The target is a CheW-like domain-containing protein from Microbulbifer, possibly represented here by a single domain. The binder is an 89-residue minibinder.

Target sequence: MSGNGVDTLSSNEVPTEVSSLLLPLADGQLLVPVDTLSEIIALQSPVSAFDAPDWYMGELHWRELRLPLISFEVMRGSPMPVLRSNCRIAVLSSGNSDGDLPFFAVVLQGTPRLVRVTPADLAGREGDCAMGELMHVSVTGEAAVIPDLGTLEEACLDYRSSR

Starting binder: GITLKSLLRIVAEVAKRYGINISERNIRVLFQIFASQQGIPDFEEDDDVDDEIVEEFLDWFLDFFGKRSGVDVEEVREEILRAIREELQ

A model of the two together, with the target as the first chain:
């Protein structure tokens, strides 16, 4: 094991207590239920979106659908991170399977991790939530954010309906 | 017990009356994270949620959102529990 510890899940270790996912960002992480993640795919260039806000990176073809690709960091006011070969794209369920946008995609700065979050960890983070953030939490001493999937869906639909 | 679907709807409706504007969708996400923390199996929408789990979730949920909204957390909790009892009658 070239790394440290048990962070290699592709082979022979299955954490029995892991029940959520941490999705890595440039300077933080998103925390989502496992069922929110539909697929992880390799970084690819989106089709450009005309006159789009900076966080709307373009659109991807995925399973006969055309999905928005967004940057959560840019949406919350951070600069666009440098995209490297270890970046991934997470296709997320919006939680509204009958709506106009049942899925959208978020660029990640690495591979998702399975984690177990204790109630005490979720009680400890203060701060104003930016656009797209539901709750700030701490996971094993690391900061994470639970995203507001409805706000992300709505923002994408607002752009699409304007063009 | 109450089904997960009814629980989420009731929490959303009562919370909204007290100024806590959060959708059923977001409450479902929060409930899923809460349940995973407790080692509880995934609930389907038609599954009944045990009374103890309901009360623990409400305490956790209102601690976060009641504080942010400045509401009387105990009053909201009692209204949610009352609505749950009415649903089950």
């Amino acid at each position: 094991m070239s790394g440290n510890g048990v962070d290699t899940l592709s082979s022979n270790e299955v954490p029995t207590e892991v029940s959520s996912l941490l999705l890595p960002l440039a300077d933080g992480q998103l925390l989502v239920p496992v069922d929110t993640l539909s697929e992880i795919i390799a970084l690819q260039s989106p089709v450009s979106a005309f006159d789009a806000p900076d966080w709307y990176m373009g659109e991807l073809h995925w399973r006969e659908l055309r999905l928005p690709l967004i940057s959560f960091e840019v949406m919350r006011g951070s600069p666009m991170p440098v995209l490297r070969s270890n970046c991934r794209i997470a296709v997320l369920s919006s939680g509204n399977s009958d709506g106009d946008l049942p899925f959208f995609a978020v660029v990640l700065q690495g591979t998702p991790r399975l984690v177990r979050v204790t109630p005490a960890d979720l009680a400890g983070r203060e701060g104003d939530c930016a656009m797209g953030e539901l709750m700030h939490v701490s996971v094993t001493g690391e900061a994470a954010v639970i995203p507001d999937l409805g706000t992300l869906e709505e923002a994408c639909l607002d752009y699409r309906s304007s063009r | 017990g109450i089904t997960l679907k009814s629980l989420l709807r009731i929490v959303a409706e009562v919370a909204k009356r007290y100024g806590i504007n959060i959708s059923e969708r977001n409450i479902r996400v929060l409930f899923q994270i809460f349940a995973s923390q407790q080692g509880i199996p995934d609930f389907e929408e038609d599954d009944d949620v045990d009374d103890e789990i309901v009360e623990e979730f409400l305490d956790w949920f209102l601690d976060f959102f009641g504080k942010r909204s400045g509401v009387d957390v105990e009053e909201v909790r009692e209204e949610i529990l009352r609505a749950i009892r009415e649903e089950l009658q």

The site combines hydrophobic target residues (L31, P33, L122, L134, M135, I146) with acidic ones (D35, D148, E153). The binder meets it with helices 2 and 3. Every structure and outcome here is computed, and none comes from an experiment.

## Candidate 1: V29A

Binder V29, in helix 2, rests against target P33. The predicted effect of V29A on binding, judged against the starting design, is a reduction, and the swap is dropped. No reliable pose emerges. Alanine may be too short to cover the proline ring.

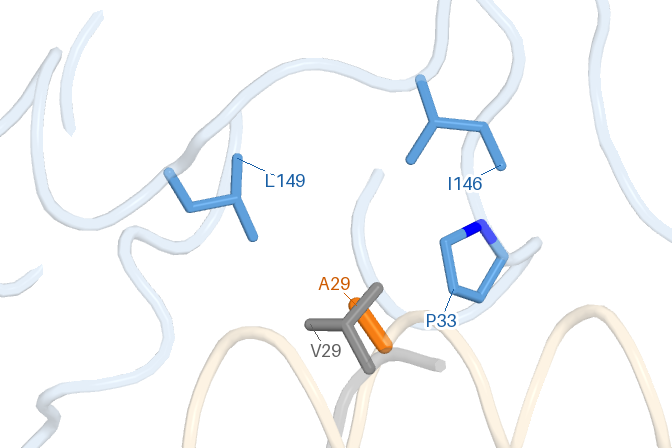
V29A near target P33, I146 and L149, with the old side chain gray, the new one orange and target residues blue. Dashes in these pictures mark polar contacts in a single prediction; the text counts only contacts that most of the models share.

## Candidate 2: V29T and P41A

Binder V29 lies on target P33, while loop residue P41 has no consistent partner. The model suggests that V29T with P41A leaves affinity higher than before, making this the running best.

T29 keeps the P33 contact, probably because threonine shares valine's branched shape, and A41 meets target V18. Binder R25 also reaches target L149, and N26 hydrogen-bonds to the target's G150 backbone. Neither swap can be credited alone.

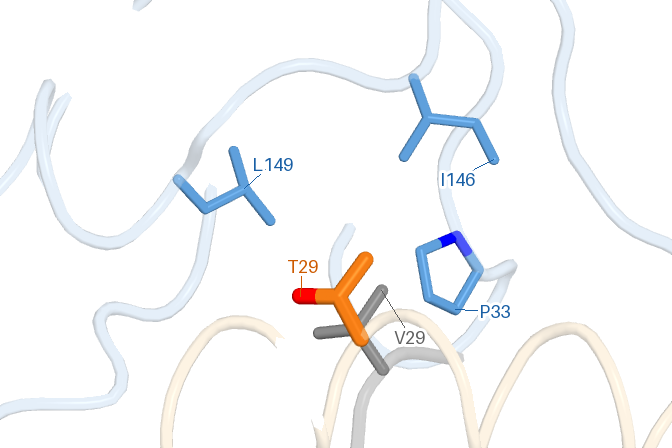
V29T beside target P33, I146 and L149.

## Candidate 3: I33V

Binder I33, in helix 2, sits among target L31, P33 and I146. In the modelled complex, I33V is a strongly affinity-reducing change and is discarded. The binder has no dependable placement, suggesting that this hydrophobic patch needs isoleucine's extra carbon.

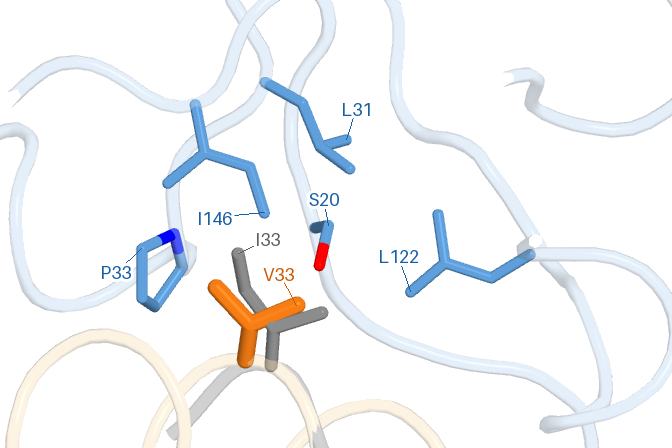
I33V among target L31, P33, L122 and I146.

## Candidate 4: N26Q

Binder N26, in helix 2, touches target L134 and hydrogen-bonds to D148 and the backbone of L149 and G150. N26Q is predicted to give a much worse binder and is not kept. Its pose is uncertain. Glutamine retains the amide but probably carries it too far out for those bonds.

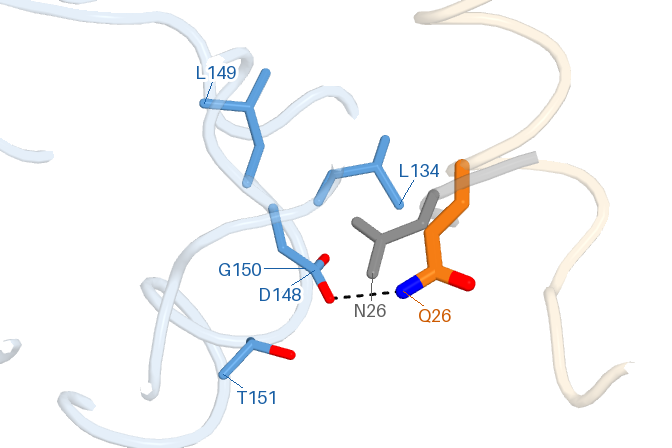
N26Q near target L134, D148, L149 and G150.

## Candidate 5: L30M and A41Y

Binder L30, in helix 2, contacts target L134, M135 and I146, and A41 touches V18. The computed effect of L30M with A41Y on binding is neutral, so the running best stands.

M30 keeps the same partners, as seems reasonable for a flexible hydrophobic residue of similar size. Y41 hydrogen-bonds to the target's V18 backbone, while binder I33 loses target L31.

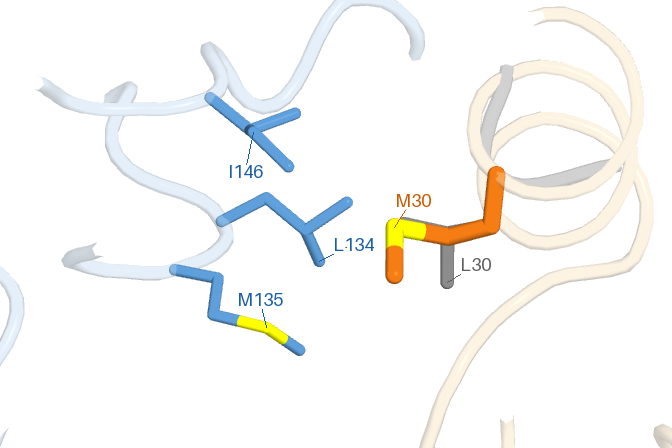
L30M against target L134, M135 and I146.

## Candidate 6: L30A and A41V

Binder L30 again starts against target L134, M135 and I146, and A41 against V18. The model suggests that L30A with A41V lowers affinity, and both are dropped. No trustworthy pose results. Lost hydrophobic bulk at position 30 is a plausible cause, though A41V may contribute.

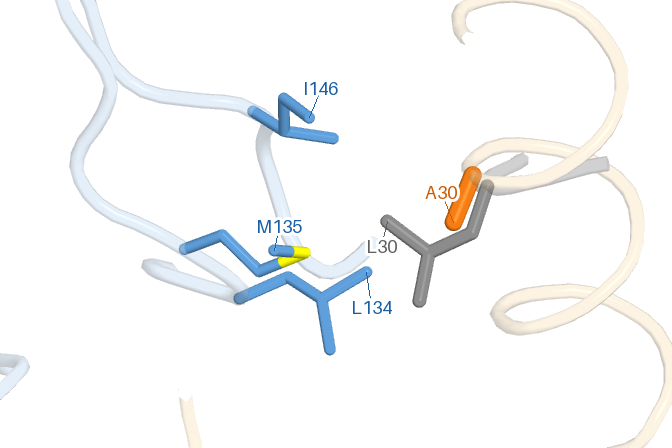
L30A near target L134, M135 and I146.

## Candidate 7: N26L

Binder N26 offers its amide to the target's D148–G150 stretch, beside L134. For the complex, N26L is predicted to reduce affinity sharply, and asparagine stays. The model cannot place this variant with confidence. Leucine's side chain cannot hydrogen-bond, so together with N26Q this suggests a need for both polarity and short reach.

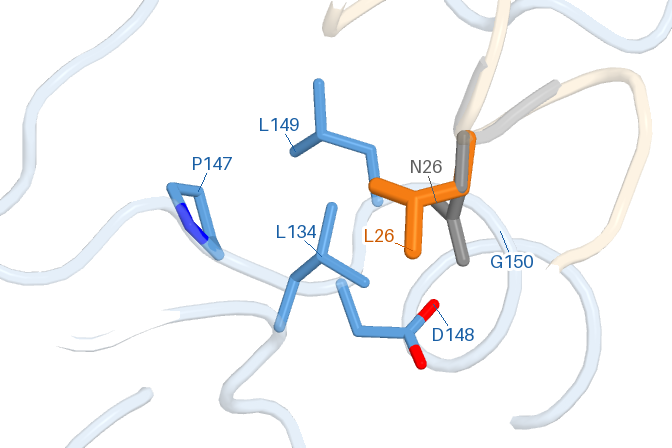
N26L, laid onto the earlier design's pose, near target L134, D148, L149 and G150.

## Candidate 8: F64Y

Binder F64, in helix 3, lies against target G124 and M135. F64Y is predicted to give a far better binder and becomes the running best.

Y64 keeps those contacts and hydrogen-bonds to the target's R125 backbone, although later models of this design show H136 as the partner. Binder I33 gains target V32, and Q37 reaches L122. A ring with a polar tip may suit this mix of hydrophobic surface and exposed backbone, but that need not explain the whole gain.

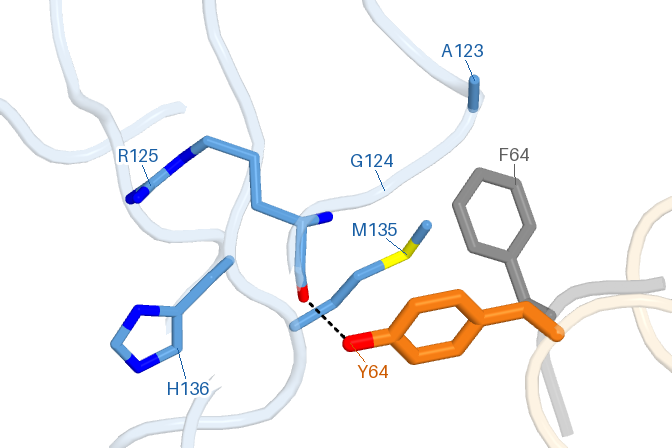
F64Y beside target G124, R125, M135 and H136.

## Candidate 9: Q37S

Binder Q37, in helix 2, spans target V117, T118, P119 and L122. The predicted effect of Q37S on binding is an improvement, and it joins the running best.

S37 gives up P119 and keeps the rest. Binder Q32 gains a hydrogen bond to target D35, while S36 loses its bond to S20. A smaller side chain may let the helix settle more comfortably.

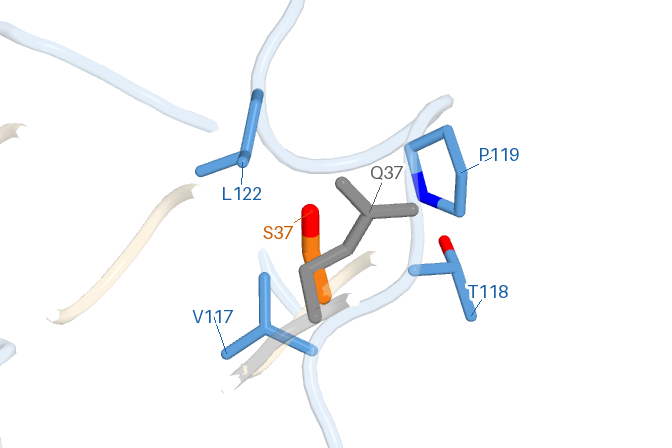
Q37S beside target V117, T118, P119 and L122.

## Candidate 10: K5R

Binder K5, in helix 1, makes no lasting target contact. The model suggests that K5R leaves affinity where it was, so lysine stays. Arginine keeps the charge and also finds no partner, which probably explains the indifference.

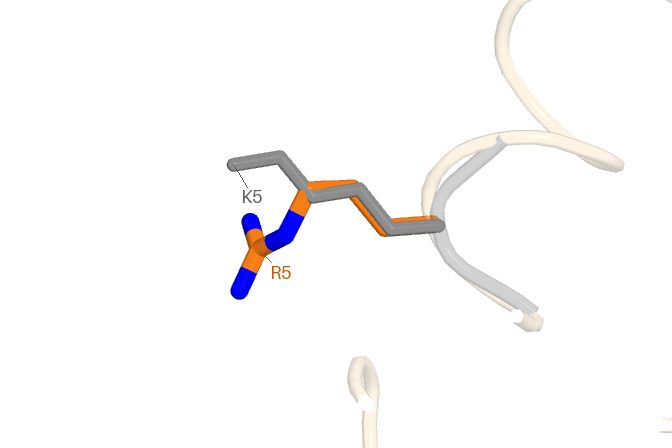
K5R, with no target residue close enough to draw.

## Candidate 11: S37V and Y64W

Binder S37 touches target V117, T118 and L122. Y64 contacts G124 and M135 and bonds to the H136 backbone. In the modelled complex, S37V with Y64W is affinity-neutral and is not carried forward.

V37 adds target P119. W64 spreads over A123–E126 and M135 without the H136 bond, and binder R68 trades its bond to target G127 for a salt bridge with E126. Gains and losses may cancel.

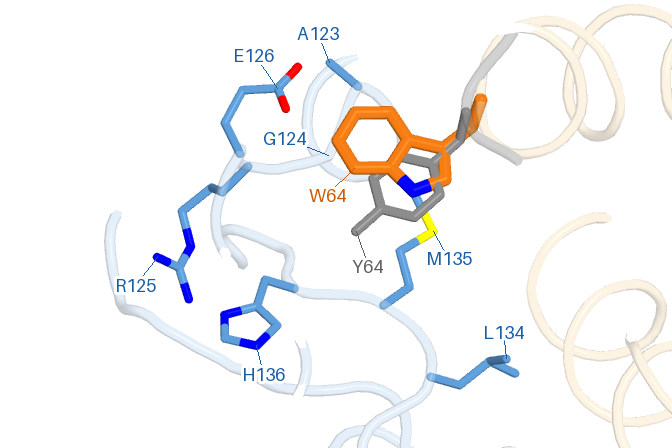
Y64W near target A123–E126, M135 and H136.

## Candidate 12: I40L and R68F

Binder loop residue I40 grazes target V18, and R68, in helix 3, hydrogen-bonds to the G127 backbone. I40L with R68F is predicted to be a neutral change, leaving the running best in place.

L40 brushes target E17 and V18, and F68 finds no regular partner. The bonds from binder Q32 to D35 and from Y64 to H136 also disappear, so these and the G127 bond seem dispensable.

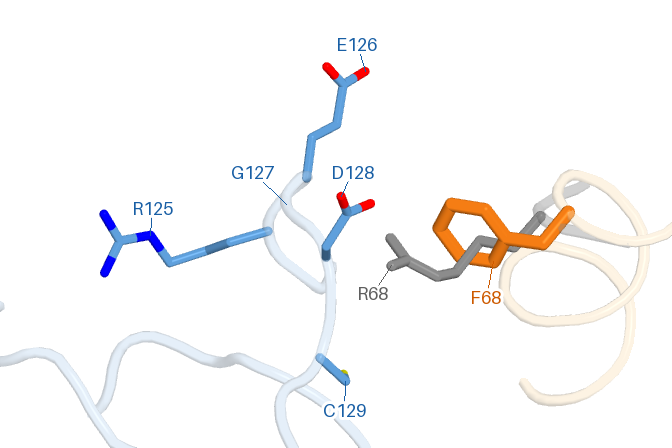
R68F near the target's R125–C129 loop.

## Candidate 13: E56Q

Binder E56, in helix 3, has no persistent target contact. The computed effect of E56Q on binding is neutral, and it is not adopted. Glutamine makes no steady contact either, so this charge probably matters little to the target.

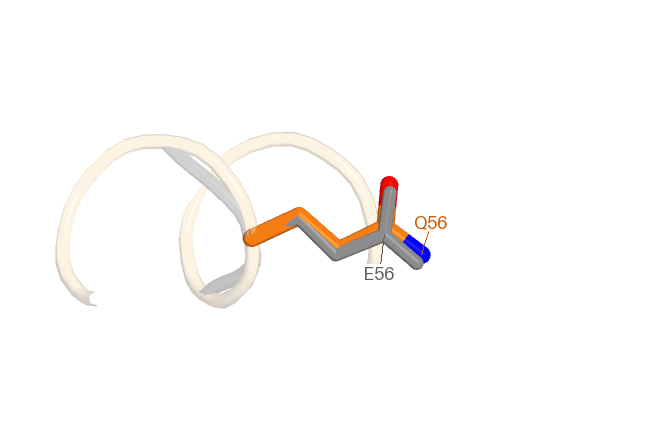
E56Q, with no target residue within drawing range.

## Candidate 14: Q38E and R68P

Binder Q38, in helix 2, skims target R116 and P119, while R68 bonds to the G127 backbone. The model suggests that Q38E with R68P leaves affinity lower than before, and the pair is dropped.

E38 stays marginal, P68 has no stable partner, and binder N26 loses its bond to target G150. The candidate carrying R68F tolerates losing G127, so proline disturbing helix 3 is a likelier cause, though Q38E cannot be excluded.

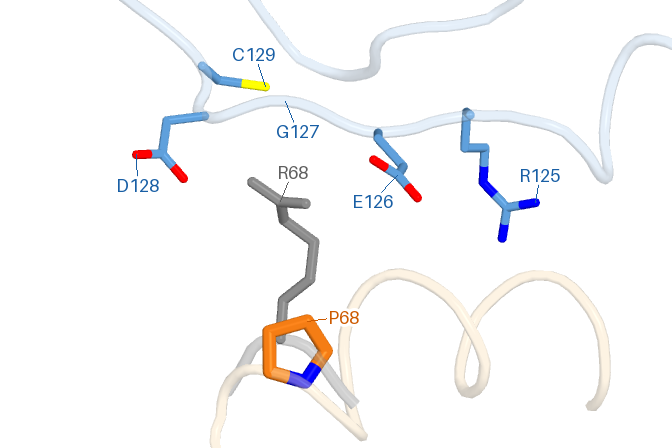
R68P near the target's R125–C129 loop.

## Candidate 15: Y64I

Binder Y64 rests on target G124 and M135 and bonds to the H136 backbone. For the complex, Y64I is computed to be affinity-neutral, so tyrosine stays.

I64 keeps only M135, and binder R68 shifts its backbone partner from target G127 to L134. Neither the ring nor the hydroxyl appears essential in this design, so the contacts do not fully explain tyrosine's predicted advantage over phenylalanine.

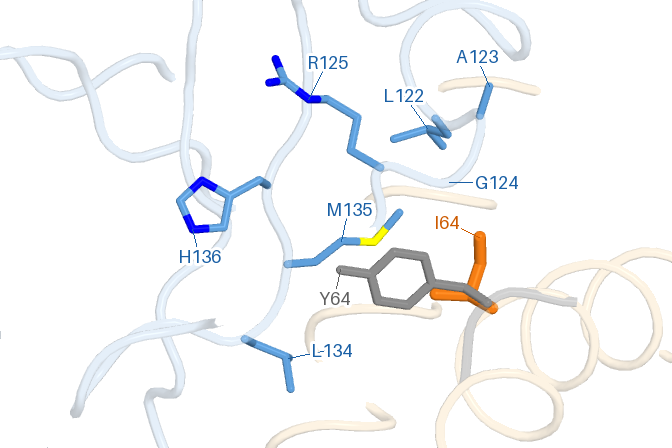
Y64I near target G124, L134, M135 and H136.

## Candidate 16: A41D

Binder A41 sits loosely beside target E17 and V18. A41D is predicted to bind about equally well and is not kept. D41 contacts E17 despite their like charges, perhaps because loops at the edge of the site let the carboxylates face water.

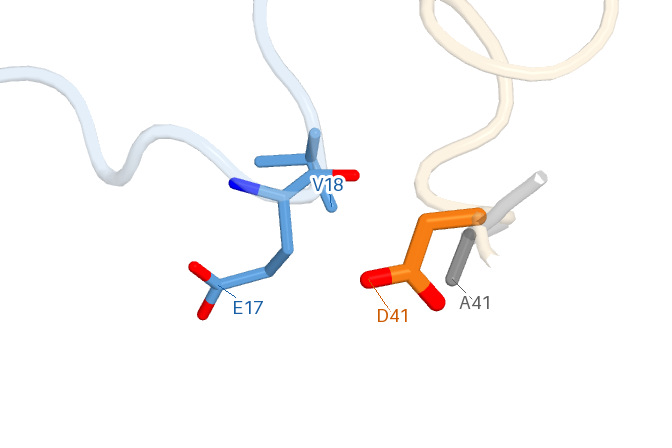
A41D beside target E17 and V18.

## Candidate 17: W60I

Binder W60, in helix 3, contacts target L122 and M135 and hydrogen-bonds to the L122 backbone. The predicted effect of W60I on binding is neutral, and tryptophan stays. I60 keeps only the side-chain contact with L122, which suggests that a smaller hydrophobic residue is enough here.

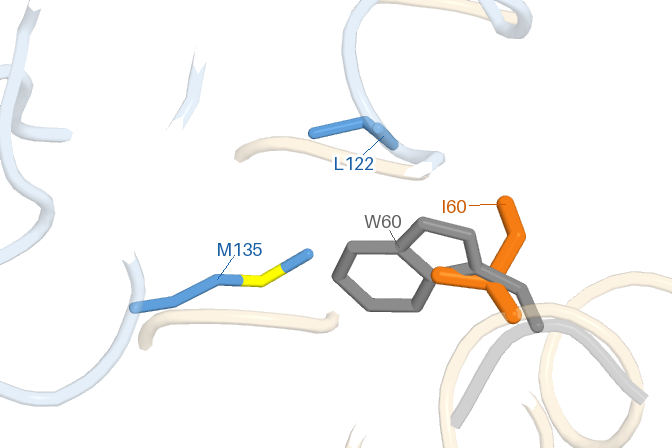
W60I beside target L122 and M135.

## The resulting design

The best design is candidate 9, carrying V29T, P41A, F64Y and Q37S. It is predicted to bind far better than the start, with a confidently modelled interface.

Final binder: GITLKSLLRIVAEVAKRYGINISERNIRTLFQIFASSQGIADFEEDDDVDDEIVEEFLDWFLDYFGKRSGVDVEEVREEILRAIREELQ

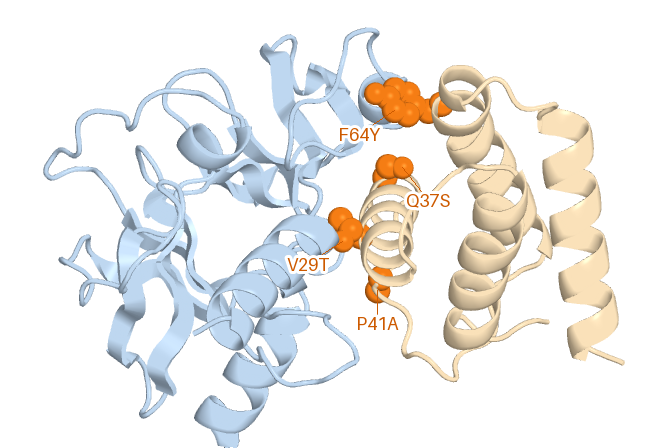
The final complex, with the target pale blue, the binder pale orange and the changed side chains as orange spheres.

## What this target wants

The predictions favor a closely fitted helix 2. They call for a short amide at binder N26 against target D148–G150, and a full isoleucine at position 33 against L31, P33 and I146. Position 29 suits threonine or valine over target P33, position 30 appears to need leucine-sized hydrophobic bulk by L134, and position 37 prefers serine to glutamine. Binder R25 pairs with target E153 and F65 covers L134 and M135, though neither is varied.

Helix 3 looks more forgiving. Tyrosine is favored over phenylalanine at position 64, by target M135, yet isoleucine does about as well there and can also replace W60 against L122. Binder positions 5, 41 and 56 show little sensitivity to the swaps tried alone.

The predictions argue against shrinking binder positions 29 or 33 and against lengthening N26 or making it nonpolar. Less certainly, because they come in pairs, alanine at position 30 and proline at position 68 are also best avoided.